# A nanobody against a polymerase beta nucleotidyltransferase domain-containing protein

The target, a polymerase beta nucleotidyltransferase domain-containing protein: MELEKLPKSIQDELNIAKEIILTAGAKEIYIFGSIARGDYSDNSDIDLAIIGLEKSKFFHVYGELLEKLRHDIDVIGLDYDNEFSTELKKSGTLIRVA

The starting nanobody, numbered sequentially along its chain: QVQLQESGGGLVQAGGSLRLSCATSTHTYSFRFMAWFRQAPGKEREFVAVLLIRNGLTDYANSVKNRFTISRDNAKNTVYLQMNSLKPEDTAVYYCAASQKRISFRESYSYDNWGQGTQVTVSS

Predicted complex (target, then binder):
Amino acid sequence: MELEKLPKSIQDELNIAKEIILTAGAKEIYIFGSIARGDYSDNSDIDLAIIGLEKSKFFHVYGELLEKLRHDIDVIGLDYDNEFSTELKKSGTLIRVA
Amino acid sequence: QVQLQESGGGLVQAGGSLRLSCATSTHTYSFRFMAWFRQAPGKEREFVAVLLIRNGLTDYANSVKNRFTISRDNAKNTVYLQMNSLKPEDTAVYYCAASQKRISFRESYSYDNWGQGTQVTVSS
């Protein structure tokens, strides 16, 4: 619904990212940051938070995303349990997309 | 705009240890990557270690794996490189680098924020 209102370029990049991340074993994917706040343009960064991706798989996923996407993207393991992920869960706007 | 300052370099005997520090002028969570590179005389700058700030994950060059450890102290806006079991071939100027963007974090050309470097010399 809200995702369908995103620029086509962002929608296409999200679909690519979701496929890569889910294929690697992740269970949940969320958007955060400017897109989640509704403050975006065609070239906005894509900020993703994920649950269920093994840490050992992260660098492979990162490499595929870097190779295949044109937008600047951040991928955050919400269940990696550090200060950033804790604050993101507490204060961030998260919109589930997978 | 962002300032990075390395410290902790020096002269050490082979087998010894040093800890390098990289202090930042801004909160470390503003970066996605903070990394160490090194450059020996007449050689190109090479990747040593990286910390994925927001994920807490680390990666290392094969030549330093299991001897060097990158870590951080968020209260001090500082990233460290603990260097153990030092060898003469570790002799180099060590540079701290940082990026606020998605990049190829092993490639020095990808980073746009650099410190001035600190000399590490390992004698046999």
């Amino acid at each position: 619904m809200e995702l369908e209102k995103l620029p086509k370029s962002i929608q296409d990049e999200l679909n690519i990212a979701k496929e890569i991340i889910l294929t690697a074993g992740a269970k949940e994917i969320y958007i955060f940051g400017s897109i989640a706040r509704g403050d975006y343009s065609d070239n906005s960064d894509i900020d993703l938070a994920i649950i269920g991706l093994e840490k050992s798989k992260f660098f492979h996923v990162y490499g595929e995303l870097l190779e295949k996407l044109r937008h600047d993207i951040d991928v955050i393991g919400l269940d990696y349990d550090n200060e950033f992920s804790t604050e993101l869960k507490k204060s961030g706007t998260l919109i589930r997309v997978a | 705009q962002v300032q990075l300052q390395e410290s902790g370099g020096g002269l050490v005997q082979a087998g010894g240890s040093l800890r390098l520090s990289c202090a930042t002028s801004t909160h470390t969570y503003s970066f996605r990557f903070m990394a160490w590179f090194r450059q020996a005389p007449g050689k190109e700058r090479e990747f040593v270690a990286v910390l994925l700030i927001r994920n807490g994950l680390t990666d290392y060059a094969n030549s330093v794996k299991n001897r060097f450890t990158i870590s951080r102290d968020n209260a001090k806006n500082t990233v460290y490189l603990q260097m153990n079991s030092l060898k003469p071939e570790d002799t180099a100027v060590y540079y701290c680098a940082a990026s606020q963007k998605r990049i190829s974090f092993r490639e020095s050309y990808s980073y746009d924020n650099w410190g001035q470097g600190t000399q590490v010399t390992v004698s046999s």

Every structure and binding outcome here is predicted, not measured.

## CDR2, CDR3 and the target's strand

Trial 1 makes N55→E in the starting design, our first template (the best design so far). In CDR2, N55 rests against target F58 and Y80 and hydrogen bonds to the target backbone at V75 and G77, while its own backbone bonds to target N82. Carrying N55→E, the binder is predicted to interact far more weakly than the template. No reliable complex emerges. Asparagine's amide can donate hydrogen bonds to backbone carbonyls, which glutamate's carboxylate cannot, and that may be the problem.

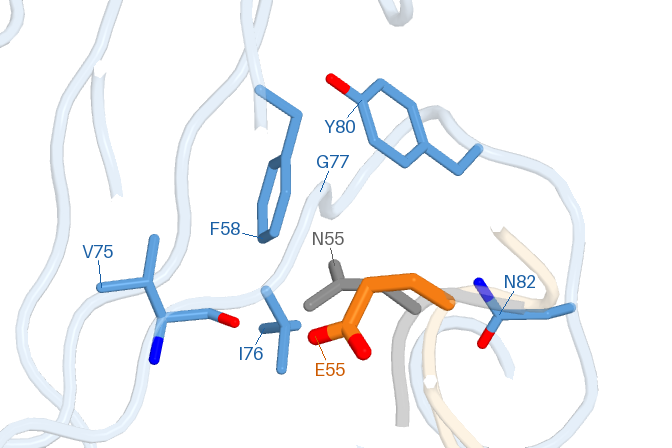
N55→E beside target F58, V75, G77 and Y80, with the old side chain gray, the new one orange and target residues blue. Here and below, any dashes link polar atoms that lie close in one sampled model; only those that persist from model to model count as bonds in the text.

Trial 2 is I103→A in CDR3, where the isoleucine's backbone hydrogen bonds to target Y62. Computed against the template, the outcome is roughly flat for binding. Alanine keeps that bond, so the larger side chain probably contributes little.

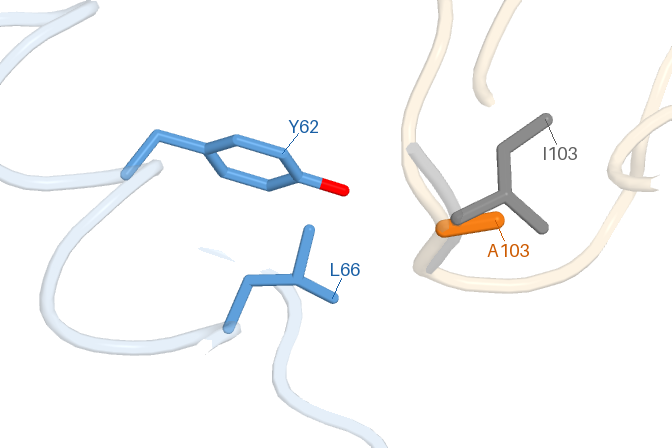
I103→A with target Y62 and L66.

Trial 3 combines N55→S + S104→G. N55 holds the target's strand, while S104 in CDR3 only grazes target L66. Introduced together, these edits compromise predicted affinity. S55 keeps target F58 and N82 but loses Y80 and the bonds to V75 and G77. Serine may be too short, although glycine could also loosen CDR3, which loses contacts with target Y62.

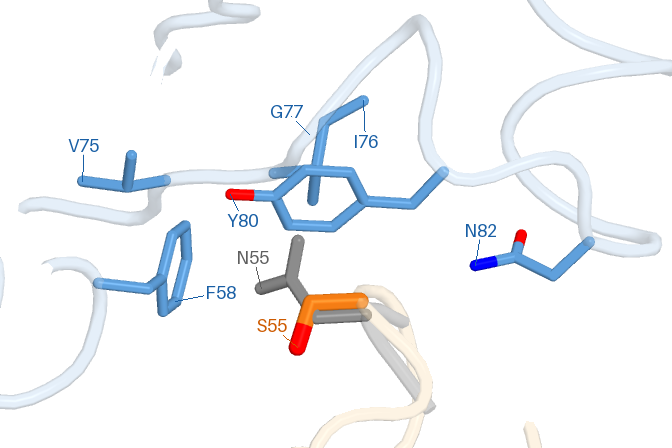
N55→S with target F58, V75, G77, Y80 and N82.

Trial 4 is R54→N + N55→H. Next to N55's strand contacts, R54 forms a salt bridge with target D74, lies against I76 and F84, and bonds through its backbone to N82. Carrying both edits, the binder has a much weaker predicted interaction than the template. Its placement becomes uncertain. The lost charge, the bulkier ring or both could be responsible.

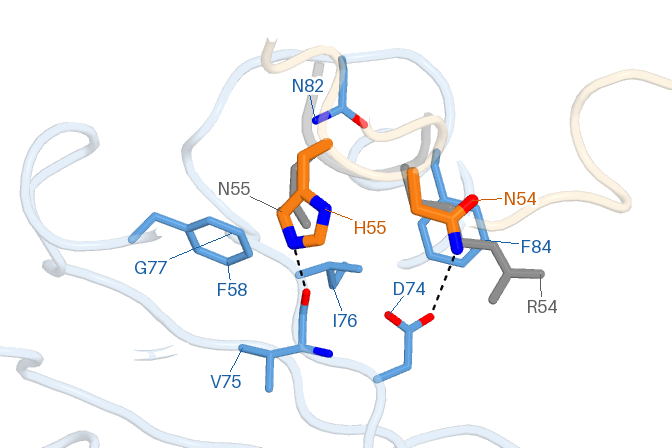
R54→N + N55→H with target F58, D74, V75, I76, G77 and F84.

## The acidic patch and the aromatic helix

Trial 5 makes R32→T in CDR1, where the arginine forms salt bridges with target D47 and D74. The computed outcome is about level with the template, which stays. T32 has no lasting target contact, so those salt bridges appear dispensable, perhaps because pairing charges barely repays the cost of stripping water from them.

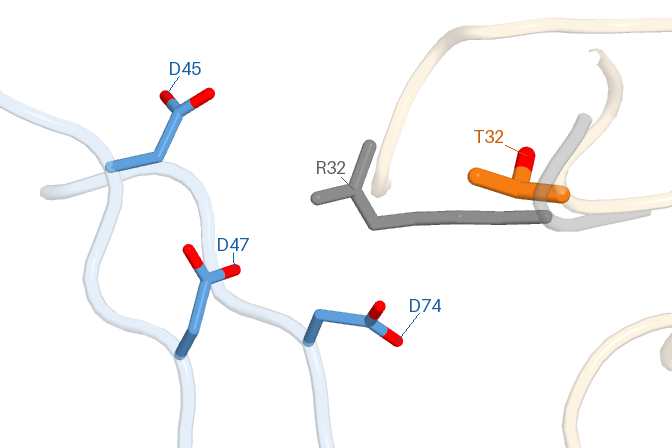
R32→T with target D45, D47 and D74.

Trial 6 is L52→D + S104→R. L52 in CDR2 leans on F58 and F59 of a target helix, and S104 brushes target L66. Introduced into the binder, the pair improves predicted affinity, and this design becomes the template. D52 keeps only F59, while R104 lightly touches target L66 and E67. Binder Y29 and N74 also lose contacts around target E83 and F84. Arginine may suit the acidic E67, but the contacts do not explain the gain, and neither edit can be credited alone.

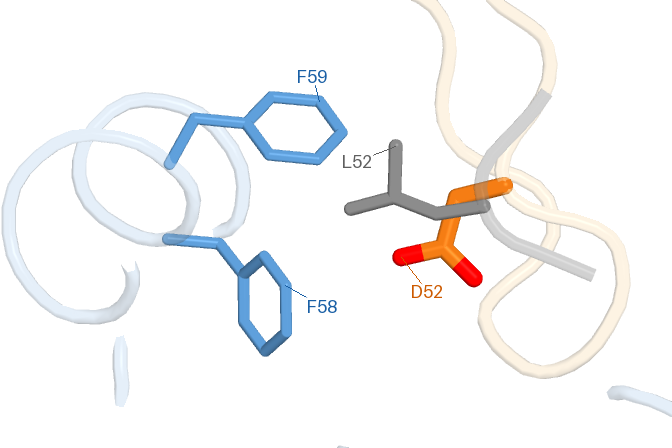
L52→D with target F58 and F59.

Trial 7 tries N55→E on the new template, where N55 still meets target F58, Y80 and the backbone of V75 and G77. Carrying the edit, the binder is predicted to bind far more weakly. This time a complex is modelled: E55 touches target F58 and I76 and bonds to G77 and N82, but gives up V75 and Y80. The new contacts apparently cannot replace the amide's fit.

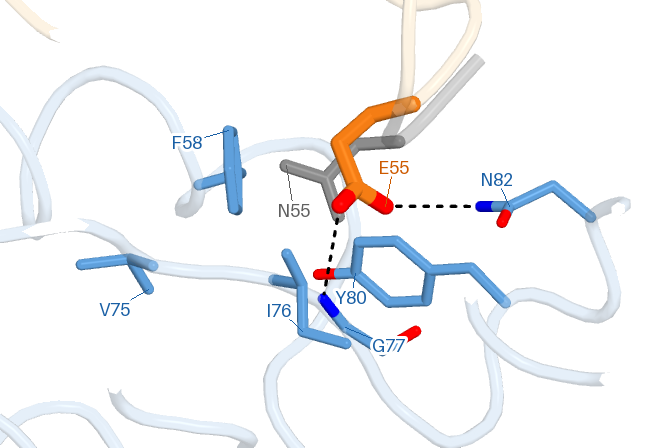
N55→E with target F58, V75, I76, G77, Y80 and N82.

Trial 8 combines F31→L + R102→S. F31 in CDR1 has no persistent target contact. R102 in CDR3 now lies along target I73 and D74 and forms salt bridges with D45 and D47. The computed outcome is positive for binding, and both edits join the template. L31 stays out of contact, while S102 touches target D74 and hydrogen bonds to Y62 and the I73 backbone. A small polar group may fit here more comfortably than arginine, though F31→L could help by reshaping its loop.

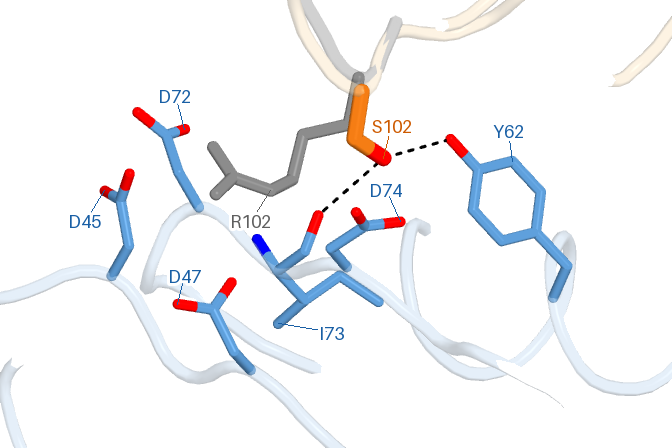
R102→S with target D45, D47, Y62, I73 and D74.

## Along the strand and around target F59 and L66

Trial 9 is N55→Y + I103→H, replacing the amide on the target's strand and the residue whose backbone meets target Y62. Introduced together, the edits severely compromise predicted affinity. No dependable binding arrangement is found. The earlier trials make a large ring at 55 the likelier cause, but histidine at 103 is untested alone.

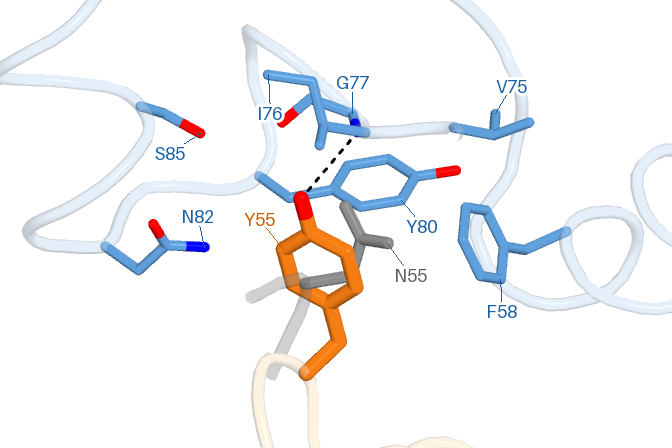
N55→Y with target F58, V75, G77, Y80 and N82.

Trial 10 applies N55→E to the current template, whose N55 retains its contacts with target F58, V75, G77 and Y80. Carrying it, the binder again has a far weaker modelled interaction. E55 bonds to target G77 and N82 while losing V75 and Y80, and binder R54 slips off target I76. The same penalty on different templates suggests a local mismatch.

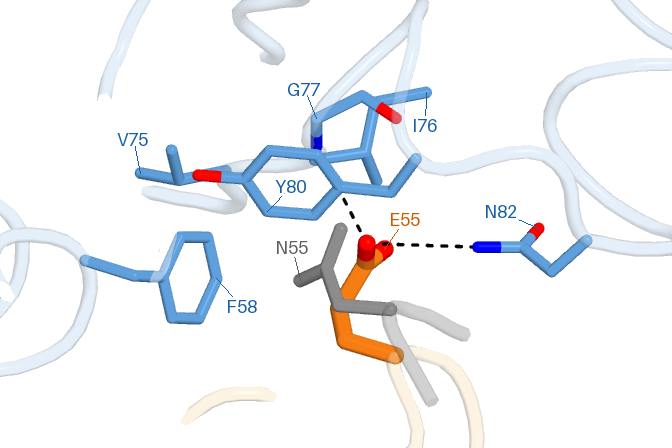
N55→E with target F58, V75, I76, G77, Y80 and N82.

Trial 11 makes T58→A in CDR2, where the threonine only skims target F59. Computed against the template, the outcome is essentially flat, and the edit is not kept. Alanine makes the same faint contact, suggesting that this position lies at the interface's edge.

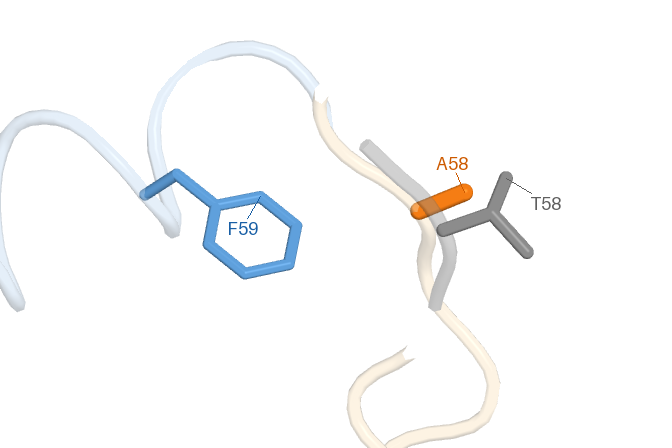
T58→A with target F59.

Trial 12 is Y29→S + R104→L. Y29 in CDR1 grazes target E83, while R104 now rests against target L66 and hydrogen bonds to its backbone. Introduced into the binder, the pair lowers predicted affinity. S29 loses touch with the target, and L104 keeps the L66 contact but cannot form the side-chain bond. Either loss could matter.

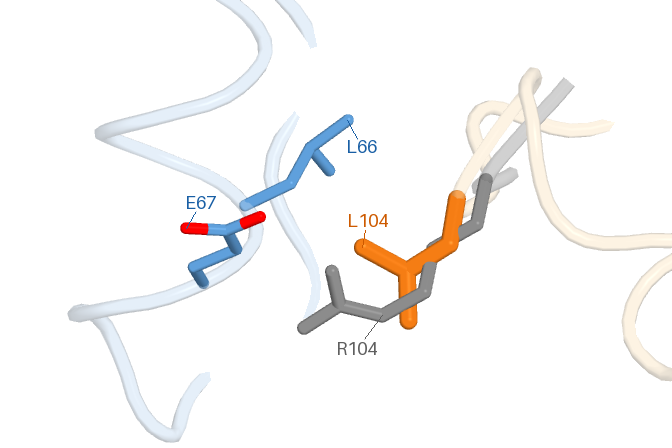
R104→L with target L66 and E67.

Trial 13 combines N55→R + S102→H. Both old residues hydrogen bond to the target's strand, N55 at V75 and G77, S102 at I73; S102 also contacts target Y62 and D74. Carrying these edits, the binder is expected to bind much more weakly than the template. The complex cannot be modelled reliably. Either larger side chain might crowd the strand.

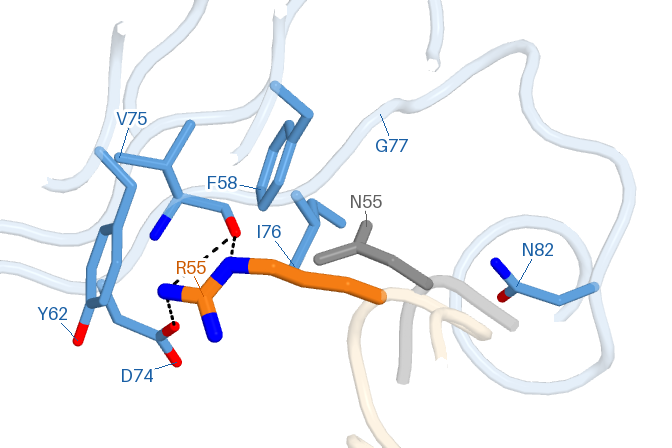
N55→R with target F58, D74, V75, G77 and N82.

## The hydrophobic patch and its rim

Trial 14 is L57→F. In CDR2, L57 nestles among target K55, F58, F59 and Y80. The computed outcome is strongly negative for binding. F57 touches the same residues, but binder D52 loses target F59 and binder S102 rearranges its bonds. A rigid ring may fit this space poorly and shift its neighbours: having the same partners does not guarantee the same fit.

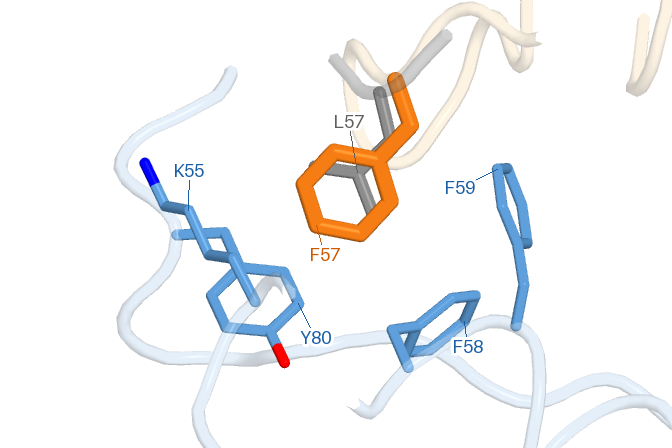
L57→F with target K55, F58, F59 and Y80.

Trial 15 makes L57→F + F105→L, changing that leucine along with a CDR3 ring that lies against target F59 and Y62. Introduced together, the edits sharply reduce predicted affinity. No convincing complex forms in the model. Since L57→F is already costly alone, we learn only that F105→L does not rescue it.

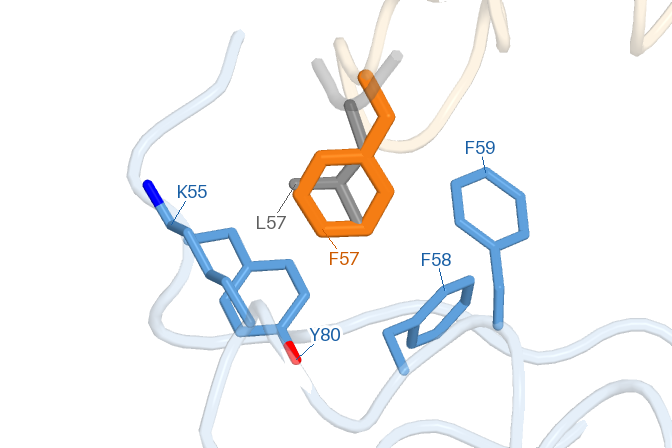
L57→F with target K55, F58, F59 and Y80.

Trial 16 tries T58→S at the threonine that brushes target F59. Carrying it, the binder roughly matches the template in predicted binding, and the template stays. Serine, like alanine, keeps the glancing contact, so the threonine's shape seems unimportant.

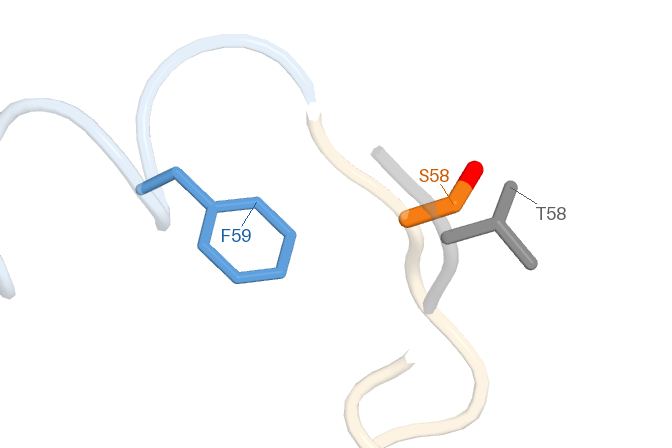
T58→S with target F59.

Trial 17 is R32→H. R32 now forms a salt bridge with target D74 and hydrogen bonds to the V75 backbone. Computed against the template, the outcome is positive for binding, and the edit is kept. H32 only grazes D74. Meanwhile binder Y29 gains a hydrogen bond to target E83 and binder N55 reaches target I76, although binder S102 and R104 lose their bonds to target Y62 and L66, respectively. Histidine may let the neighbouring loops settle, but threonine brought no gain on the starting design, so shortening the side chain is not a full explanation.

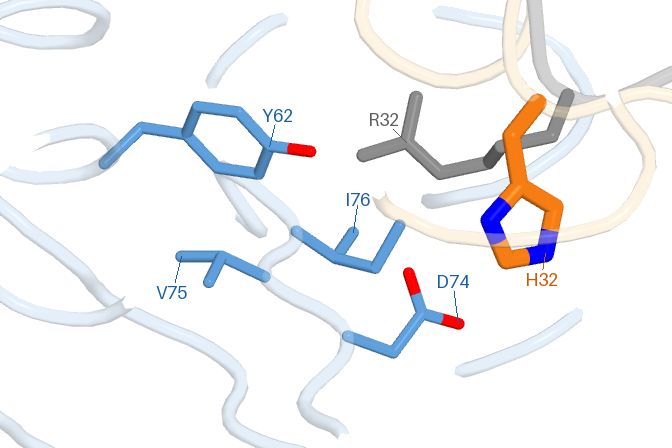
R32→H with target Y62, D74, V75 and I76.

## The whole interface

The best design overall carries F31→L + R32→H + L52→D + R102→S + S104→R. Its interface is modelled with confidence, and it is predicted to bind far better than the starting nanobody.

Its sequence is: QVQLQESGGGLVQAGGSLRLSCATSTHTYSLHFMAWFRQAPGKEREFVAVLDIRNGLTDYANSVKNRFTISRDNAKNTVYLQMNSLKPEDTAVYYCAASQKSIRFRESYSYDNWGQGTQVTVSS

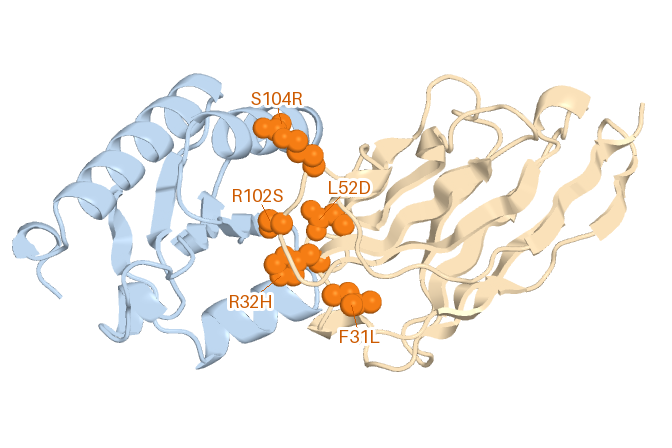
The final complex, with the target pale blue, the binder pale orange and side chains that differ from the start as orange spheres.

The predictions favor a binder that meets the backbone of the target's I73–G77 strand while covering its aromatic F58, F59, Y62 and Y80. The clearest preferences are in CDR2: asparagine at 55, whose compact, neutral amide fits the strand, and leucine at 57 in the hydrophobic patch. Binder R54 pairs with target D74, and binder F33 and F105 cover target Y62. These are sensible to keep, though none is tested alone.

Around that core, the predictions favor histidine over arginine at binder position 32. They also support L31 with a small, polar S102, and D52 with R104 near target L66, each only as a pair. Binder positions 58 and 103 tolerate smaller side chains without gain.

The predictions argue against glutamate at 55 and phenylalanine at 57, and every other replacement of N55 also fares worse, though always alongside a second edit. Nor do they reward salt bridges for their own sake: the target is acidic around D45, D47 and D74, yet predicted binding improves as the arginines at binder positions 32 and 102 are replaced.